Side-chain replacements in a minibinder against an HTH arsR-type domain-containing protein

The target is an HTH arsR-type domain-containing protein from Pseudomonadota.

Target sequence: MQADPLDTTYRALGDPSRRAMLQHLAHSRSLTVSELAAPLPIALPTVLKHLGVLERAHLVCRKKTGRTVMVTLAPAAMAEAMAWLERTEKFWTSRLDRLAETIPTARSPVLSPPTKESS

Starting binder sequence: DKEERRRELIKMLKKLEKFEKKAEVIKKLLEKLLENGDGDDSDDIFNMYMGFRDQLAIVRLVMSFVRAELRDNQ

Folding the sequences together gives this model.
């Protein structure tokens, strides 16, 4: 119903093949679609579908250079993923606090929010 | 500025490492709760466990982005 932009990022990152594609792009910076597809055990049409999902989530960009289409990480990809992780951490911390009220071992300082000072 | 970007990346990596350690501890606790539990809360705990497992995979992915960029910006 409601399409939260951060939820879109989470769904885009939820597939192992899409994560492998992003990892490959992080290492190689820029790849053709064929190069991106080569190490994956999935058909090219499926790779193209995954690229569409990643593009809509602003995690990758496609750029034509002559007749070649190159794929790169989007400039905002790291910031999008970081924002999602920070929001998700707050959400899960809240749920764990509720579990800690029920389960004695869940109340340990290890399960508490990371309140120790950074240094 | 390339030095400012490098400092930002190091900051991000440290935040990610803290997140990774926290999530790993929580995931292990949820594993223990699943081993000992068989009640109504077991489905909730399992869903939380699966979510943290996926989050760890994403954290590690983003750490690889940061490490790759740090190496490129030396």
């Amino acid at each position: 119903m409601q399409a939260d932009p951060l939820d879109t990022t989470y769904r885009a990152l939820g597939d192992p093949s899409r994560r492998a594609m992003l990892q490959h792009l992080a290492h190689s910076r820029s790849l053709t679609v064929s190069e991106l597809a080569a190490p994956l055990p999935i058909a090219l049409p499926t790779v193209l579908k995954h690229l569409g999902v990643l593009e809509r989530a602003h995690l990758v960009c496609r750029k034509k250079t002559g007749r070649t289409v190159m794929v790169t990480l989007a400039p905002a990809a790291m910031a999008e993923a970081m924002a999602w992780l920070e929001r998700t951490e707050k959400f899960w911390t809240s749920r764990l606090d509720r579990l800690a009220e029920t389960i004695p071992t869940a109340r340990s300082p290890v399960l508490s929010p990371p309140t120790k000072e950074s240094s | 500025d390339k030095e400012e970007r490098r400092r930002e990346l190091i900051k991000m990596l440290k935040k990610l490492e803290k997140f990774e350690k926290k999530a790993e501890v929580i995931k292990k606790l949820l594993e223990k709760l699943l081993e000992n539990g068989d009640g109504d809360d077991s489905d909730d705990i399992f869903n939380m466990y699966m979510g943290f497992r996926d989050q760890l995979a994403i954290v590690r992915l983003v750490m690889s982005f940061v490490r790759a960029e740090l190496r490129d910006n030396q």

All structures and binding changes described here are computational predictions, not experimental observations.

The first variant, binder F19W with L61S, is predicted to bind more weakly than the starting design. Originally, F19 lies against target L85 and E89, and L61 against target R19, L22 and Q23. The variant cannot be placed reliably; lost nonpolar contact at 61 or crowding at 19 could be responsible.

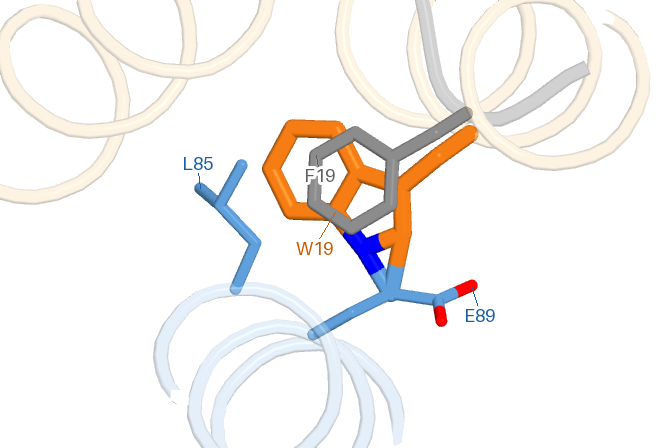
Binder F19W beside target L85 and E89, with the old side chain gray, the new one orange and target residues blue. Only one of the repeated predictions is pictured each time, with dashes for its possible hydrogen bonds; the text goes by what most predictions agree on, which may be fewer bonds.

K11R with S64D leaves predicted affinity about the same. Binder position 11 makes no lasting contact in either form, and position 64 only grazes target Q23 and A26. The starting design remains the current lead.

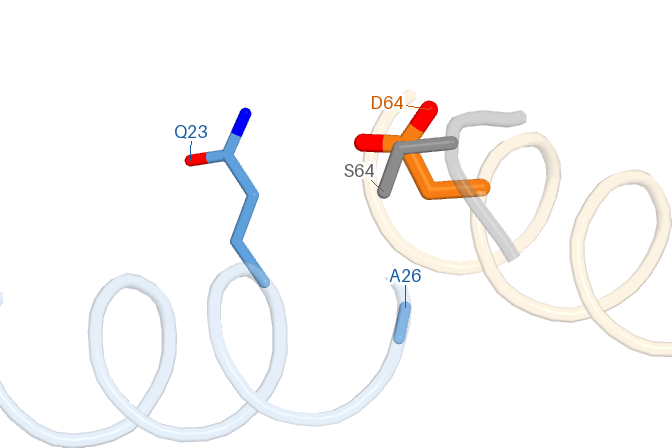
Binder S64D near target Q23 and A26.

K15F with K22L is expected to reduce affinity. In the current lead, K15 rests on target M82, while K22 has no stable partner. Both replacements exchange charge for a hydrophobic group, but the variant's placement is too uncertain to explain the loss.

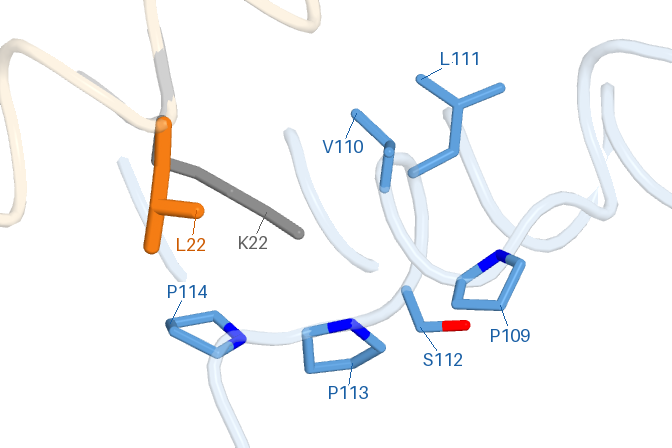
Binder K22L, overlaid on the earlier pose, near target P109 to P114.

Predicted affinity is essentially unchanged by D54E with F65I. Binder E54 gains a salt bridge to target R19, while I65 keeps target A26 and L73 and trades L22 for M78. The effects may be small or may cancel, and neither replacement is kept.

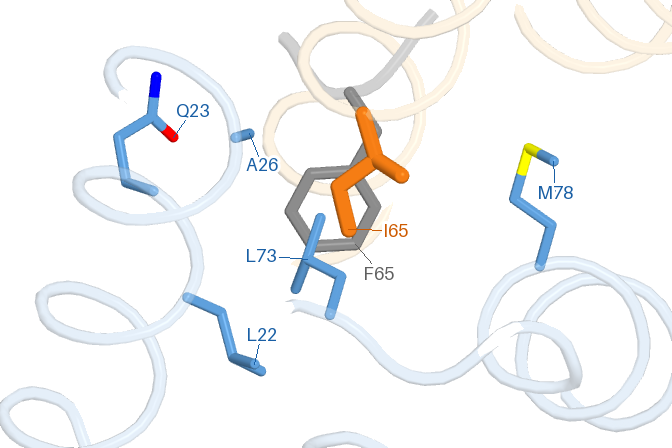
Binder F65I among target L22, Q23, A26, L73 and M78.

With I58Y alone, predicted affinity is lower. Binder I58, on the second helix, sits against target L13 and W84, whereas the variant has no dependable binding mode. This hydrophobic site probably accommodates a large, hydroxyl-bearing ring poorly.

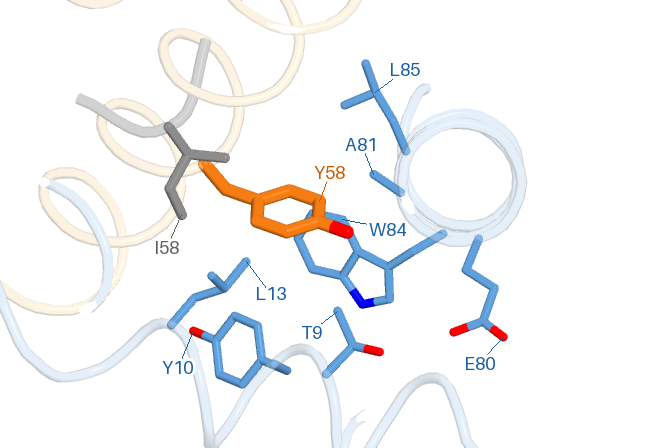
Binder I58Y with target Y10, L13, A81, W84 and L85.

M48D is expected to enhance affinity. The methionine contacts target W92, R95, L96 and L99; the aspartate keeps only R95 but forms a salt bridge with it. Binder Q55 also gains a hydrogen bond to target W92. These polar interactions appear to outweigh the lost hydrophobic contact, and the variant becomes the current lead.

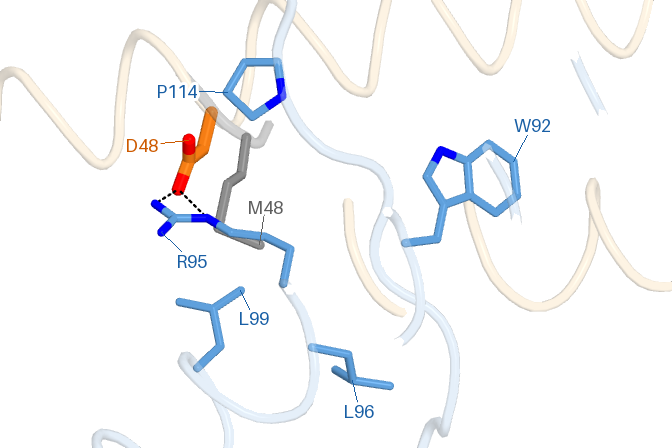
Binder M48D with target W92, R95, L96 and L99.

L9F with I58W is predicted to bind much more weakly than the current lead. Binder L9 normally meets target M78, and I58 meets target L13 and W84. No reliable complex emerges. Crowding at 58 would agree with the tyrosine result, although L9F may contribute.

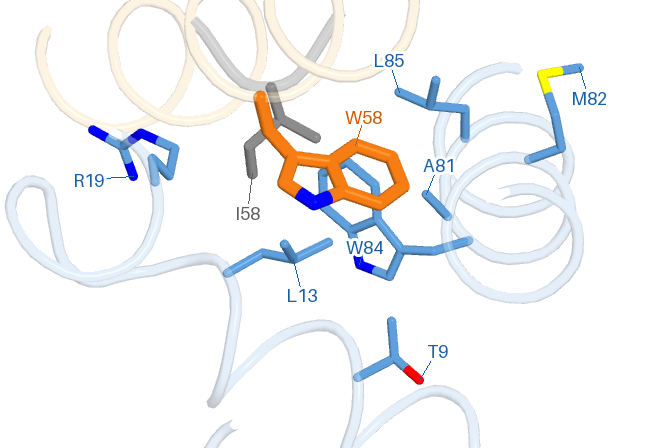
Binder I58W, overlaid on the earlier pose, with target L13, R19, W84 and L85.

Combining L9I, K22Y, D48Y and F52Q makes binding far less likely, by the model. The replacements remove the charge that pairs with target R95 and the ring lying against target W92 and R95, and alter side chains near target M78 and E89. Without a trustworthy placement, their roles remain unresolved.

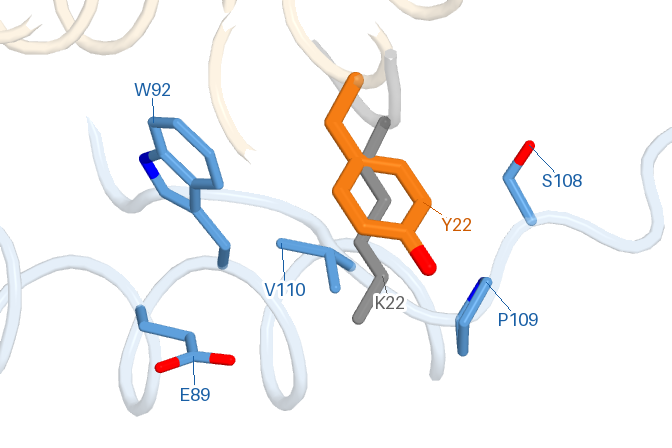
Binder K22Y, overlaid on the earlier pose, near target E89 and W92.

A57I lowers predicted affinity. Both side chains touch target R19, but the binder shifts, and the salt bridge that its D54 makes with R19 in the current lead disappears. The branched side chain may be too bulky to permit that pairing.

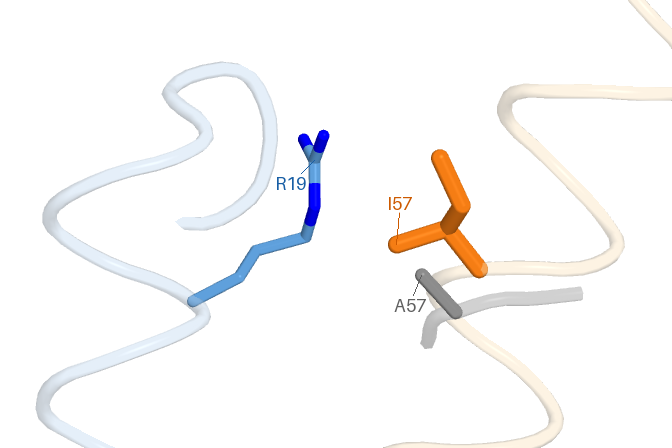
Binder A57I beside target R19.

F52N with A68S has little effect on predicted affinity and is not retained. Binder position 52 loses contact with target W92 and R95, while S68 hydrogen-bonds to the backbone of target A26, and binder K22 to target T93. Either the ring is dispensable or the new bonds compensate.

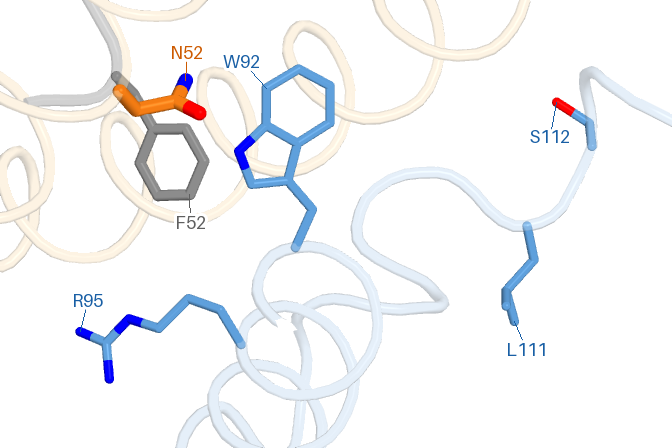
Binder F52N near target W92 and R95.

Predicted affinity is much lower with K15I, L30M, F52L and I58L together. Binder position 15 loses its salt bridge to target E86. Binder M30 engages target L99, L52 meets target W92 and L96, and L58 adds target R19 to L13 and W84. Meanwhile, binder M12 and L61 lose target M78 and R19, respectively. The missing charge pair and altered shape at 58 are plausible causes, but neither is isolated.

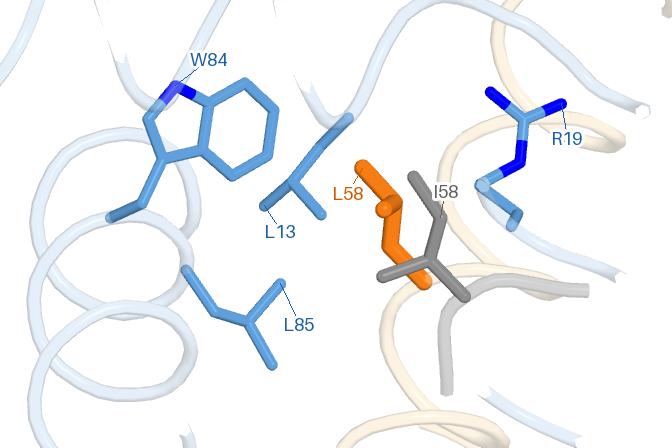
Binder I58L among target L13, R19, W84 and L85.

The variant carrying N47M, F52N, I58F and L61Q is expected to reduce affinity sharply. Its position on the target is uncertain. Binder N47 has no persistent contact to lose, and F52N is tolerated alongside A68S. Suspicion therefore falls on the ring at 58, near target L13 and W84, and the polar group at 61, near target L22.

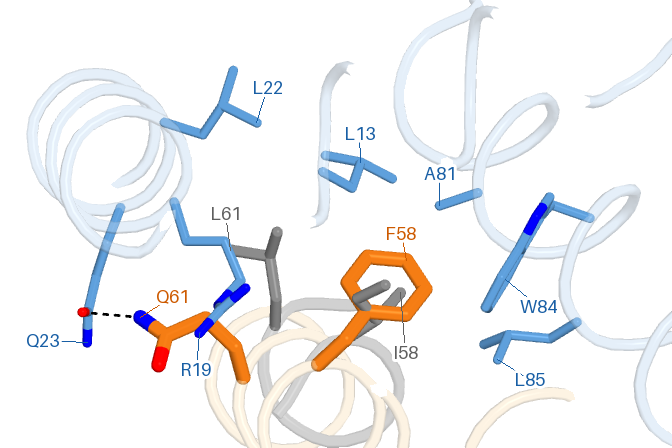
Binder I58F and L61Q with target L13, R19, L22, Q23 and W84.

The D54G variant is predicted to bind more weakly. Glycine gives up the salt bridge to target R19 and merely brushes target Y10, while binder E69 loses target M78. As with A57I, the result suggests that the bridge matters, though glycine may also destabilize the helix.

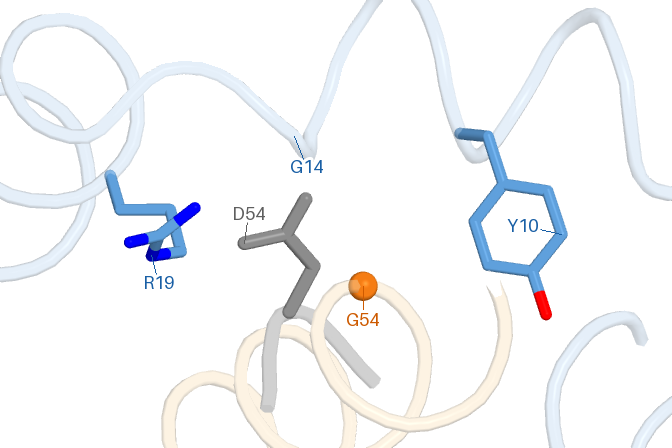
Binder D54G near target Y10, G14 and R19.

With K18R, L33W, I45L and Q55Y, the binder is predicted to bind more tightly. Its W33 adds target L99 and A100 to the contact with I103, and L45 newly reaches target L99 and I103. Binder Y55 loses glutamine's hydrogen bond to target W92 but spreads across W84, L85, T88 and W92. Binder R18 remains unengaged. Broader hydrophobic coverage probably helps, although no single replacement can be credited. This variant becomes the current lead.

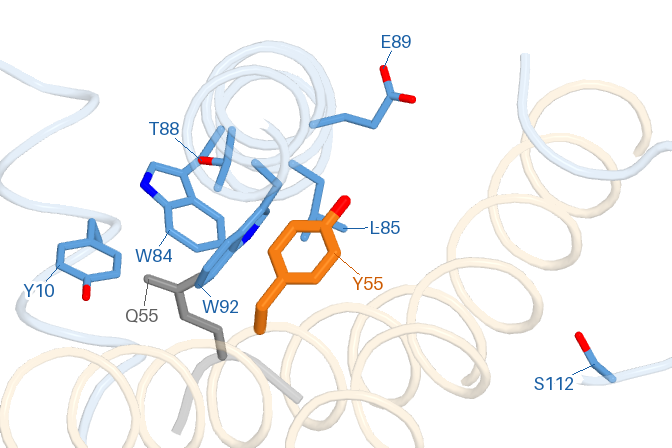
Binder Q55Y with target W84, L85, T88, E89 and W92.

M12F is expected to reduce affinity. Methionine only skims target M78 and M82, whereas phenylalanine presses against target M82 and E86. The binder moves, and its K15 switches salt-bridge partners from target E86 to E89. The ring seems to gain contact at the expense of a more favorable overall arrangement.

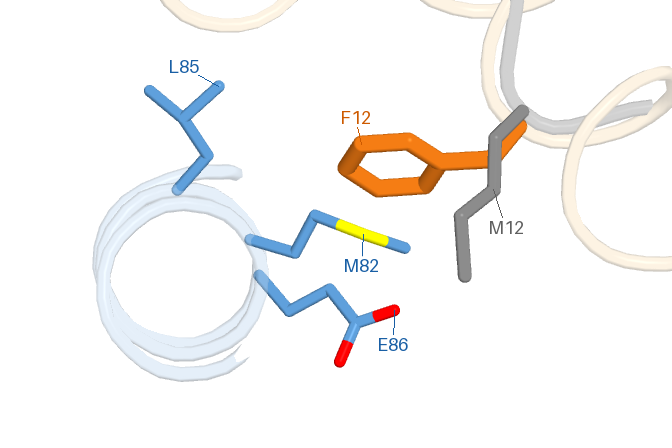
Binder M12F near target M82, L85 and E86, with the old binder overlaid on the new pose.

W33M leaves predicted affinity roughly level. Methionine keeps target I103 but loses L99 and A100, and binder L45 separates from target I103. The tryptophan's extra contacts thus appear to add little, though it stays in the current lead.

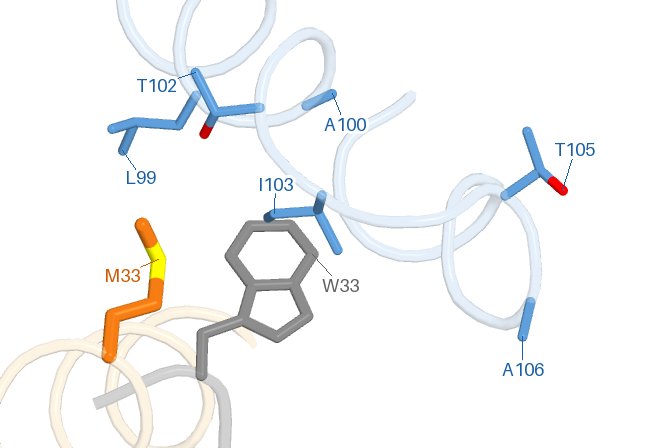
Binder W33M near target L99, A100 and I103.

Predicted affinity is higher with G51A and F52A. Both alanines contact target W92, which glycine scarcely reached. Binder I26 also gains target W92 and binder K22 gains target E89, while some contact with target R95, A100 and I103 is lost. Two small, helix-favoring side chains may seat W92 better, but their contributions are not separated. Both are kept.

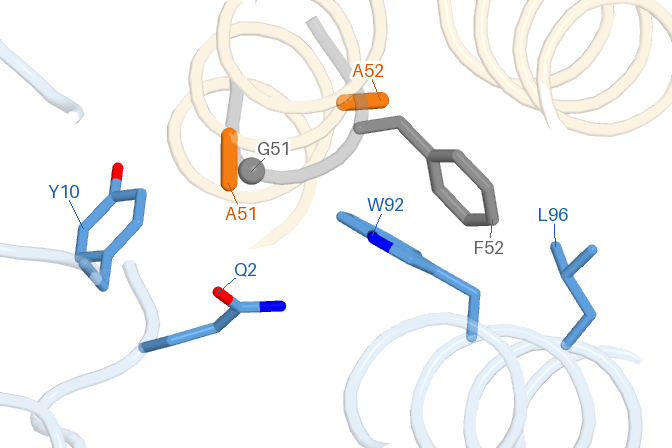
Binder G51A and F52A with target Y10, W92 and L96.

This last variant is the best overall, with far higher predicted affinity than the starting design and a confidently modelled interface. It carries K18R, L33W, I45L, M48D, G51A, F52A and Q55Y.

Final binder sequence: DKEERRRELIKMLKKLERFEKKAEVIKKLLEKWLENGDGDDSDDLFNDYMAARDYLAIVRLVMSFVRAELRDNQ

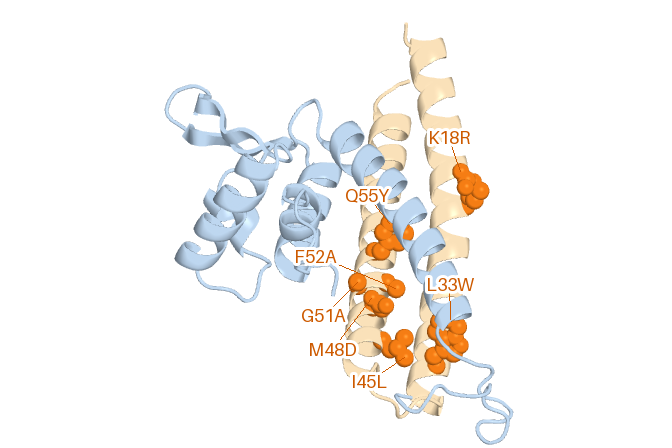
The final complex, with the target pale blue, the binder pale orange and side chains that differ from the start as orange spheres.

The predictions favor a binder whose second helix presents a closely fitted hydrophobic face. Isoleucine at 58 meets target L13, W84 and L85, and every variant replacing it fares worse, although only tyrosine is tested alone. Binder L61 and F65 cover the patch around target L22. Tyrosine at 55, which also hydrogen-bonds to the backbone of target L85, joins alanines at 51 and 52 around target W92; support for these comes from combined replacements. On the first helix, binder L9, L16, F19 and I26 extend the nonpolar surface over target M78, M82, L85 and W92.

The predictions also favor complementary charges around this face: binder D48 with target R95, binder D54 with target R19 and, less directly supported, binder K15 with target E86. Binder positions 33 and 64 appear more permissive. The changes to avoid, by the model, are aromatic rings at 58, added bulk at 12 or 57, loss of these salt bridges and, more tentatively, polar side chains at 61.